# Designing a nanobody against RuvA

The target is the Holliday junction branch migration complex subunit RuvA from Candidatus Kaiserbacteria, possibly a single domain of it.

Target sequence: MIRLLEGTIYSTESDALVVVVGGVGYQVFTPHAGSFAVGSNVVLHTHHAVRETALDLFGFATVTELLLFELLLKVPKIGPRSALQVMTQASPQLLIDAISRGDAGYLQKLSGIGKKTCENIMTQLHGKLPPELEMAAIQTGAGGLTPAQADAIDALIALGYVPDAARSAVQTLTTETDELTTNQIVTLALKQIQ

Starting nanobody, numbered sequentially rather than by an antibody scheme: QVQLQESGGGLVQAGGSLRLSCAASGTTYNINTMGWYRQAPGKERELVAGINYYGSTNYADSVKSRFTISRDNAKNTVYLQMNSLKPEDTAVYYCAAKLWNQADKLYWGQGTQVTVSS

Here is the predicted structure of the unmutated complex.
Amino acid sequence: MIRLLEGTIYSTESDALVVVVGGVGYQVFTPHAGSFAVGSNVVLHTHHAVRETALDLFGFATVTELLLFELLLKVPKIGPRSALQVMTQASPQLLIDAISRGDAGYLQKLSGIGKKTCENIMTQLHGKLPPELEMAAIQTGAGGLTPAQADAIDALIALGYVPDAARSAVQTLTTETDELTTNQIVTLALKQIQ
Amino acid sequence: QVQLQESGGGLVQAGGSLRLSCAASGTTYNINTMGWYRQAPGKERELVAGINYYGSTNYADSVKSRFTISRDNAKNTVYLQMNSLKPEDTAVYYCAAKLWNQADKLYWGQGTQVTVSS
């Protein structure tokens, strides 16, 4: 099983890279393949998907993305190509955050992934993230938020505000973020939305 | 939506250096690529440098080896270090971003003037 490729990007396609390693070109399916620069070096963490007539290689620039892809494969009705599509529509940070919250509507609104797919993801994966993904979510957070800021965003969403509006309102509170309680942040953010 | 705010422009003598910064705010969860474009008077806007979420970079041939793009994902900020500046680098520099799930749409900053005197 191939778990890692290091090589030069020979070409990009809509959903795949061609990576040359020692004169051999590997087709590697990856989210946003077109965002990679042709001719650059890359290290990809790979998943080898076995099909009836094909051996497809899926590759990700980070271990976090590979783990997330393999978790998505555990969701009923999500195969490798569907998992790739999910990861093309939602960033790793958004997926981890949404799964941690158990919030299918949040994922749907921010990514455009179909409602049923988002619900299936939450049903299967909420509360089941491995520790290494939970650590990654905390460190990168929803844009580097403190626990009080994250709680305030959740409180605003619970009050009925759209997630983007809630996040924007909290993030514009630049001078008082580290020392405020969740309730104080919510109060100030509501003034911003008004 | 995403708002982009540039800073770091100004007047500099030929051979000098400037560092441009661009901070993104608003819906930043889904930023895939960020980059810099420039537009000189009477010319079309051209790509200067781009960087994807993972740090893969591309440069216009005219600035390769002199300019360095970098990105801080935690701060949603992109930087352009411009060294060995030439009068022909004089332009308005625009920050641009593409979102993760909107591959065809660029979001633009307001621009910052860079002027290189001879």

Nothing here is measured experimentally; all structures and binding effects are computational predictions.

## Design 1: G26T

The binder's Gly26, in CDR1, only grazes target Ser168 and Gln171. With G26T in place, the binder is predicted to outperform the starting design.

Thr26 makes no steady contact. The pose shifts, and binder Asn101 loses its hydrogen bond to the target's Ser111 backbone. The contacts do not explain the gain, though threonine may restrain a loop that glycine leaves flexible. This becomes the working design.

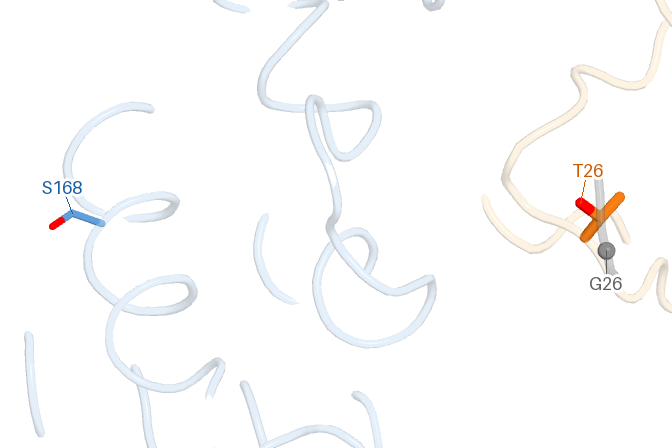
G26T near target Ser168, with the old side chain gray, the new one orange and target residues blue. Here and below, any dashes link polar atoms that lie close in one sampled model; the text counts only contacts that most of the models share.

## Design 2: Y53E

In CDR2, Tyr53 hydrogen-bonds to target Gln93. When Y53E is applied, binding is expected to weaken sharply.

No reliable pose emerges. Glutamate can accept hydrogen bonds, but it is shorter and charged, so it may fail to reach the same partner or be costly to bury. Tyr53 stays.

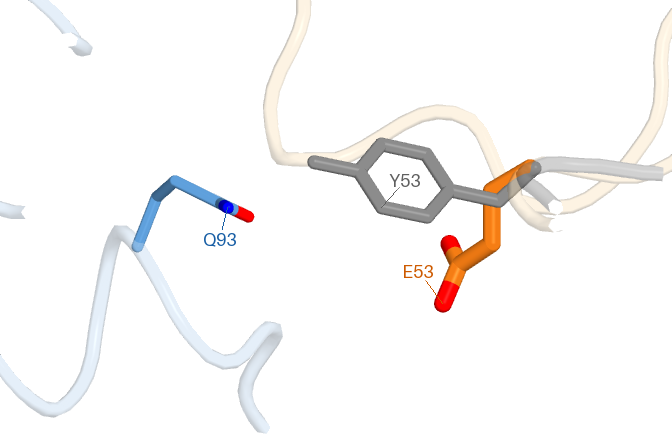
Y53E beside target Gln93.

## Design 3: Y29I

Since the pose shifted, CDR1's Tyr29 has had no steady target contact. Assessed in the model, Y29I underperforms the working design.

The binder moves again. Ile29 packs against target Leu94 and forms a backbone hydrogen bond to Ser91. Binder Trp100 gains packing with target Thr88, and binder Asn101 recovers its bond to target Ser111. These added contacts leave the decline unexplained, and the change is set aside.

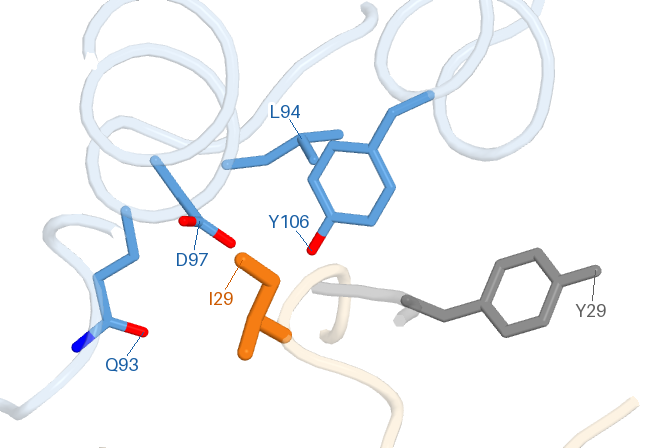
Y29I with target Gln93, Leu94, Asp97 and Tyr106.

## Design 4: N52I and Y54W

In CDR2, Asn52 packs against target Ser35 and hydrogen-bonds to its side chain and backbone. Tyr54 rests against target Phe36, Ala61 and Glu65, hydrogen-bonding to the glutamate. Flagging N52I with Y54W: predicted binding is much looser than the working design's.

The model cannot place this variant confidently. Isoleucine has no polar side-chain group, and tryptophan is bulkier than tyrosine and lacks its hydroxyl. Either could be responsible, and neither is kept.

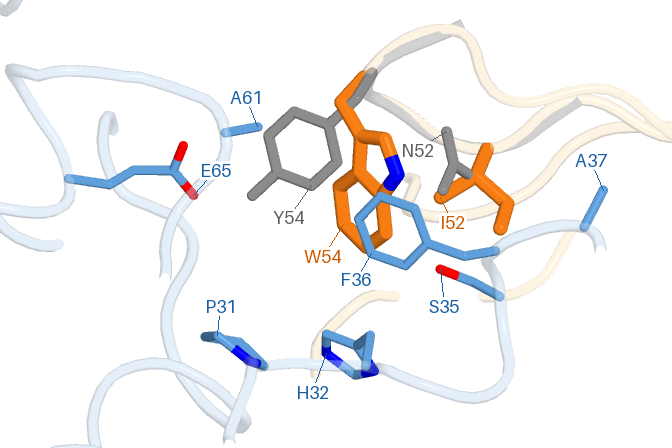
N52I and Y54W among target residues including Ser35, Phe36, Ala61 and Glu65.

## Design 5: S56V and W100T

CDR2's Ser56 touches target Phe36 and hydrogen-bonds to the Ala37 backbone. CDR3's Trp100 packs against target His32 and the stretch from Gln89 to Pro92, with hydrogen bonds to His32 and the backbones of Met87, Thr88 and Ala90. The predicted affinity of the S56V/W100T variant comes out far behind the working design's.

There is no dependable pose. Threonine probably cannot fill the indole ring's space, although valine also removes a bonding hydroxyl. Both changes are dropped.

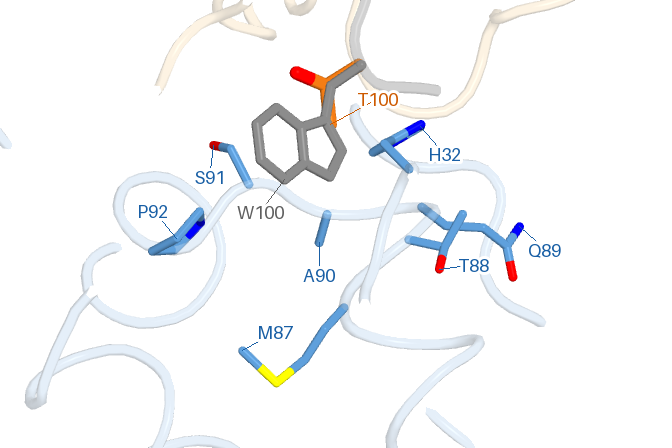
W100T with target His32 and Met87 through Pro92.

## Design 6: Y29F and N52T

Binder Tyr29 lacks a steady partner, while Asn52 bonds to target Ser35. The computed fit of Y29F/N52T to the target is much worse than the working design's.

The pose is uncertain. Threonine, though polar, may be too short to reproduce the amide's bonds. That seems likelier than an effect of removing Tyr29's hydroxyl, but the pair cannot be separated. Neither is retained.

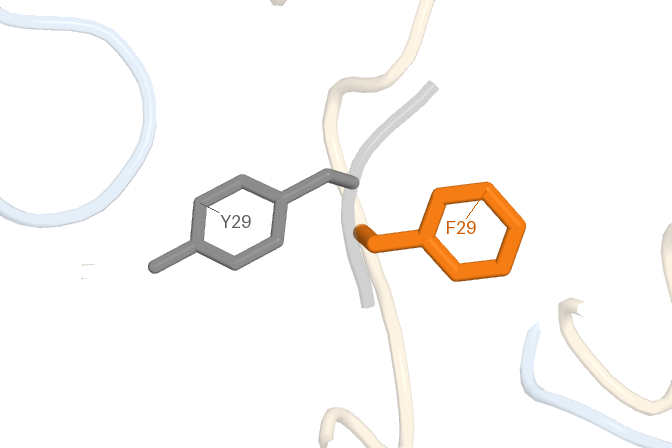
Y29F, with no target residue near enough to draw.

## Design 7: N32D and T57S

CDR1's Asn32 packs against and hydrogen-bonds to target His32, and CDR2's Thr57 brushes target Ala37. With N32D and T57S in place, the binder is predicted to underperform the working design.

Asp32 keeps the packing without the hydrogen bond, and Ser57 remains a glancing contact. Binder Tyr53 also loses its bond to target Gln93. A partly buried, unpaired charge could contribute, though T57S may too. The pair is discarded.

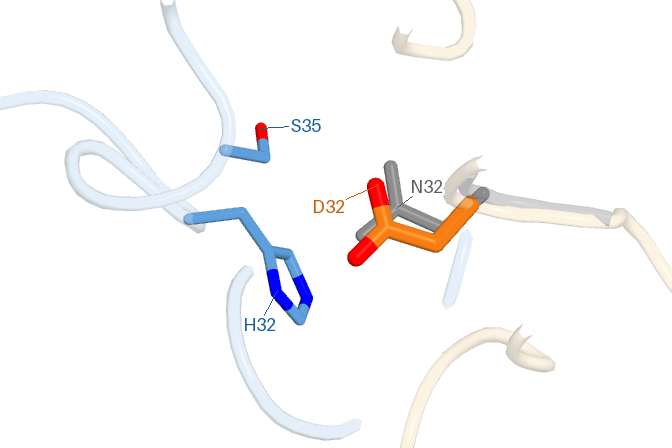
N32D beside target His32 and Ser35.

## Design 8: T27R and Y53R

CDR1's Thr27 has no lasting contact, and Tyr53 bonds to target Gln93. When T27R and Y53R are applied, binding should weaken greatly, by prediction.

No trustworthy pose results. Both charged replacements for Tyr53 have now fared badly, suggesting a preference for the neutral ring, although Arg27 clouds this case. The working design stands.

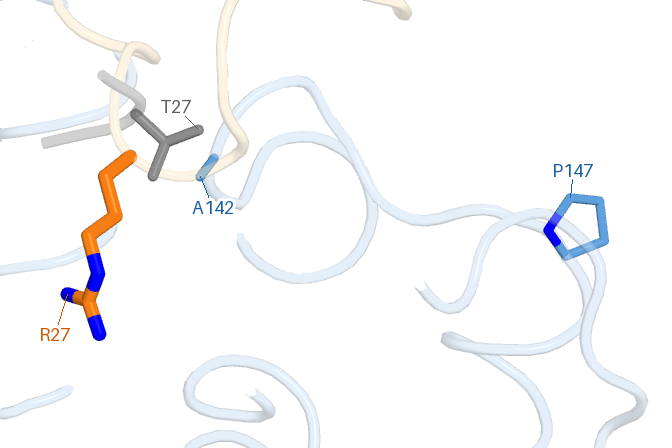
T27R near target Ala142 and Pro147.

## Design 9: N32S and N52H

These binder asparagines hydrogen-bond to target His32 and Ser35, respectively. Assessed computationally, N32S/N52H performs far below the working design.

The model finds no convincing placement. Serine shortens one side chain, while histidine puts a ring where a compact amide fitted. Either might disrupt the neighboring contacts, and both are rejected.

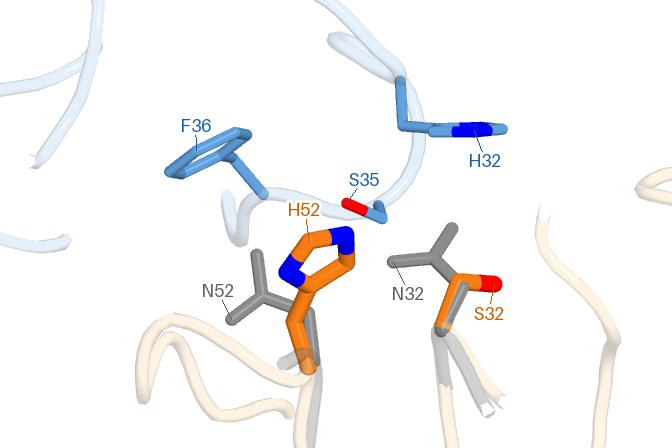
N32S and N52H with target His32, Ser35 and Phe36.

## Design 10: N30A and N32Y

CDR1's Asn30 packs against and hydrogen-bonds to target Ser91, as Asn32 does with target His32. Flagging N30A with N32Y: modelled binding is far looser than the working design's.

The binder cannot be positioned reliably. Alanine cannot make the side-chain bond, and tyrosine may crowd the histidine, but their separate effects are unknown. Neither carries forward.

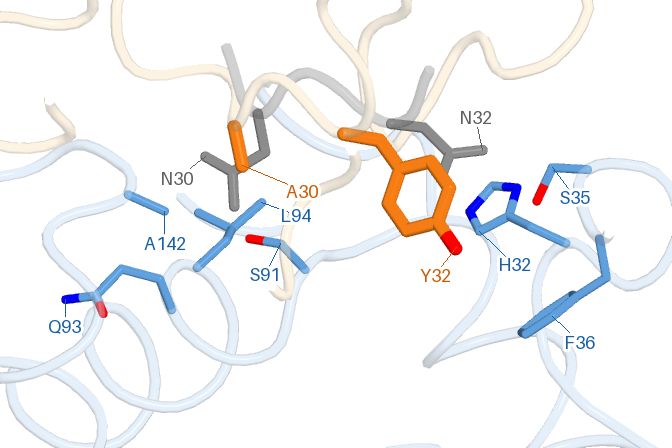
N30A and N32Y among target residues including His32, Ser35, Ser91 and Gln93.

## Design 11: T28L and W100N

CDR1's Thr28 skims target Leu110, while Trp100 spans target His32 and Met87 through Pro92. The expected affinity of the T28L/W100N variant falls well behind the working design's.

Again the pose is unresolved. Asparagine offers hydrogen bonds but little packing surface, so losing the indole is the likelier cause, though Leu28 is not tested alone. Both original residues stay.

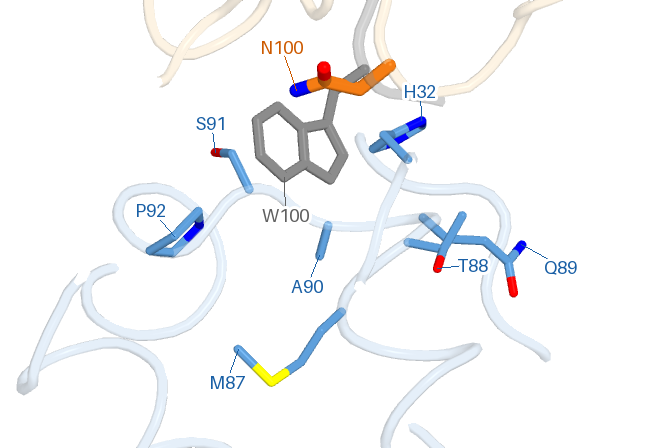
W100N with target His32 and Met87 through Pro92.

## Design 12: S56L and W100Y

Binder Ser56 meets target Phe36 and Ala37, and Trp100 holds its broad patch around target His32 and Ala90. The computed fit of S56L/W100Y is far worse than the working design's.

No credible pose appears. An aromatic ring alone may be insufficient, since tyrosine differs from tryptophan in shape and donor position. Leu56 could also be responsible, adding bulk and removing a hydroxyl. The pair is dropped.

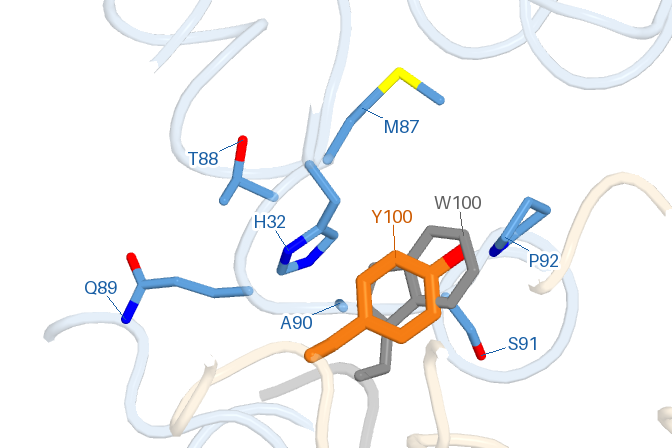
W100Y with target His32 and Met87 through Pro92.

## Design 13: N32I and T57V

Binder Asn32 packs against and bonds to target His32, and Thr57 lightly contacts target Ala37. With N32I and T57V in place, the binder is predicted to outperform the working design by a wide margin.

The pose shifts. Ile32 packs against the histidine without a hydrogen bond, and Val57 still only grazes the alanine. A medium-sized nonpolar group may suit position 32 better than aspartate, serine or bulky tyrosine, while valine may steady CDR2. Neither change earns the credit alone; both enter the working design.

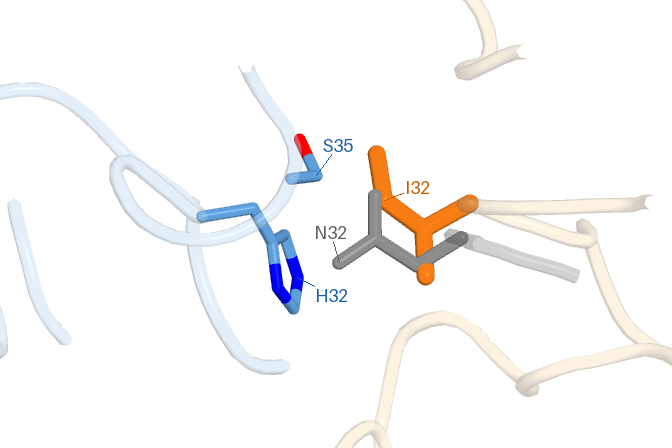
N32I beside target His32 and Ser35.

## Design 14: Y54R and N101Q

Binder Tyr54 packs against target Phe36, Ala61 and Glu65 and bonds to Glu65. CDR3's Asn101 now touches target Gln89 and Ser111 and bonds to the Leu110 backbone. When Y54R and N101Q are applied, binding is predicted to weaken markedly.

In a shifted pose, Arg54 forms a salt bridge with target Glu65 and packs against Phe36, Ala61 and Thr62. Gln101 merely brushes target Leu94 and Leu110. Binder Asn52 and Tyr53 gain packing with target Phe36, and Tyr53 trades its bond to target Gln93 for one to the Pro31 backbone. Binder Trp100 loses its backbone bond to target His32. The salt bridge apparently cannot offset the lost ring and weakened CDR3 contacts, and neither change is kept.

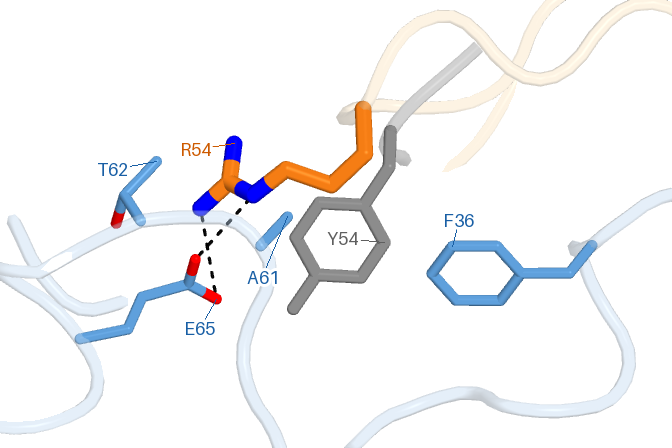
Y54R with target Phe36, Ala61, Thr62 and Glu65.

## Design 15: Y29I and N30G

Binder Tyr29 now grazes target Leu110, while Asn30 packs against and bonds to target Ser91. Assessed in the model, Y29I/N30G outperforms the working design.

The pose adjusts, with Ile29 packing against target Leu110 and bonding through its backbone to Ser91. Gly30 has no steady contact. Y29I alone was unfavorable earlier, so its effect seems to depend on context: glycine may let the loop settle, or the intervening changes may matter. Both join the working design.

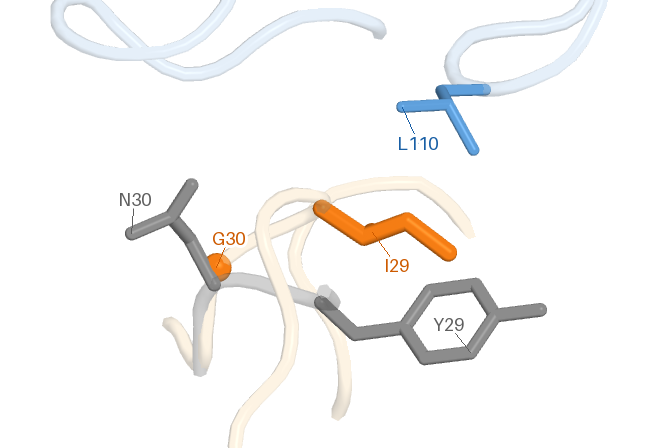
Y29I and N30G near target Leu110.

## Design 16: Y54D and S56T

Binder Tyr54 retains its contacts with target Phe36, Ala61 and Glu65. Ser56 touches target Phe36 and bonds to Ser40 and the Ala37 backbone. Flagging Y54D with S56T: predicted binding is much looser than the working design's.

The binder shifts, leaving Asp54 against only target Phe36 and Thr56 skimming target Ser40 and Asn41. Binder Asn52 loses its bond to the target's Ser35 backbone. Aspartate lacks the ring and may repel Glu65, while threonine's extra methyl may misalign its hydroxyl. Neither is adopted.

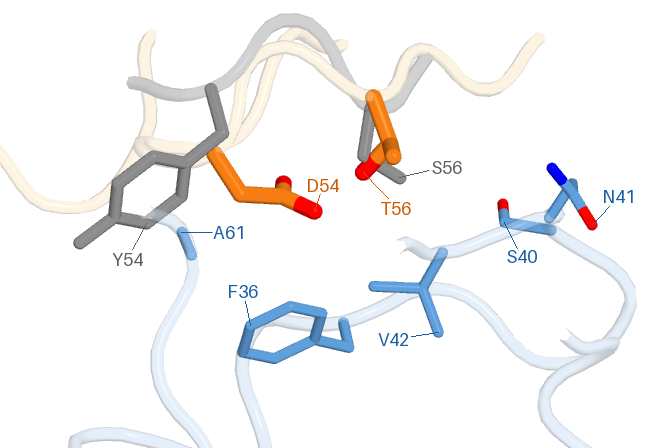
Y54D and S56T with target Phe36, Ser40, Asn41, Val42 and Ala61.

## What the predictions favor

Design 15 is the best overall, carrying G26T, Y29I, N30G, N32I and T57V. Its modelled interface is confident, and its predicted binding is far better than the starting design's.

Final sequence: QVQLQESGGGLVQAGGSLRLSCAASTTTIGIITMGWYRQAPGKERELVAGINYYGSVNYADSVKSRFTISRDNAKNTVYLQMNSLKPEDTAVYYCAAKLWNQADKLYWGQGTQVTVSS

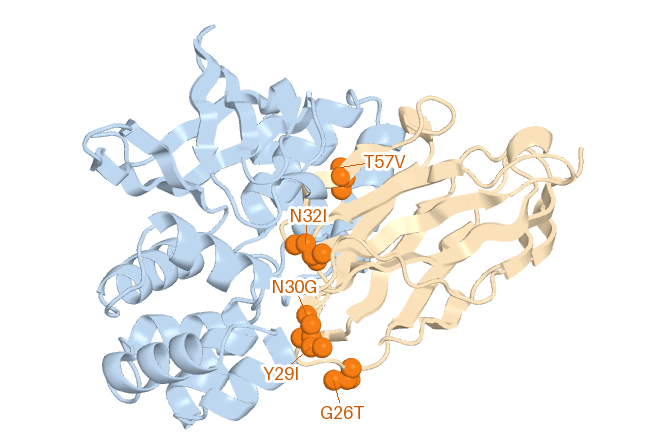
The final complex, with the target pale blue, the binder pale orange and side chains that differ from the start as orange spheres.

The predictions favor keeping binder Trp100, whose large ring lies between target His32 and the Gln89 to Pro92 stretch, and Asn101, which bonds to the target's Leu110 backbone. In CDR2 they favor a compact amide at 52 for target Ser35, tyrosine at 53, a hydroxyl-bearing ring at 54 for target Phe36, Ala61 and Glu65, and a small hydroxyl at 56 for target Ala37 and Ser40.

CDR1 offers more room for change. The favored combination has Thr26, Ile29 against target Leu110, a flexible Gly30 and nonpolar Ile32 against target His32, along with Val57 in CDR2.

The predictions argue against shrinking binder Trp100, replacing Asn52, enlarging Ser56 or placing charges at 32, 53 or 54. Most of this evidence comes from paired changes, so the preferences at individual positions remain inferences.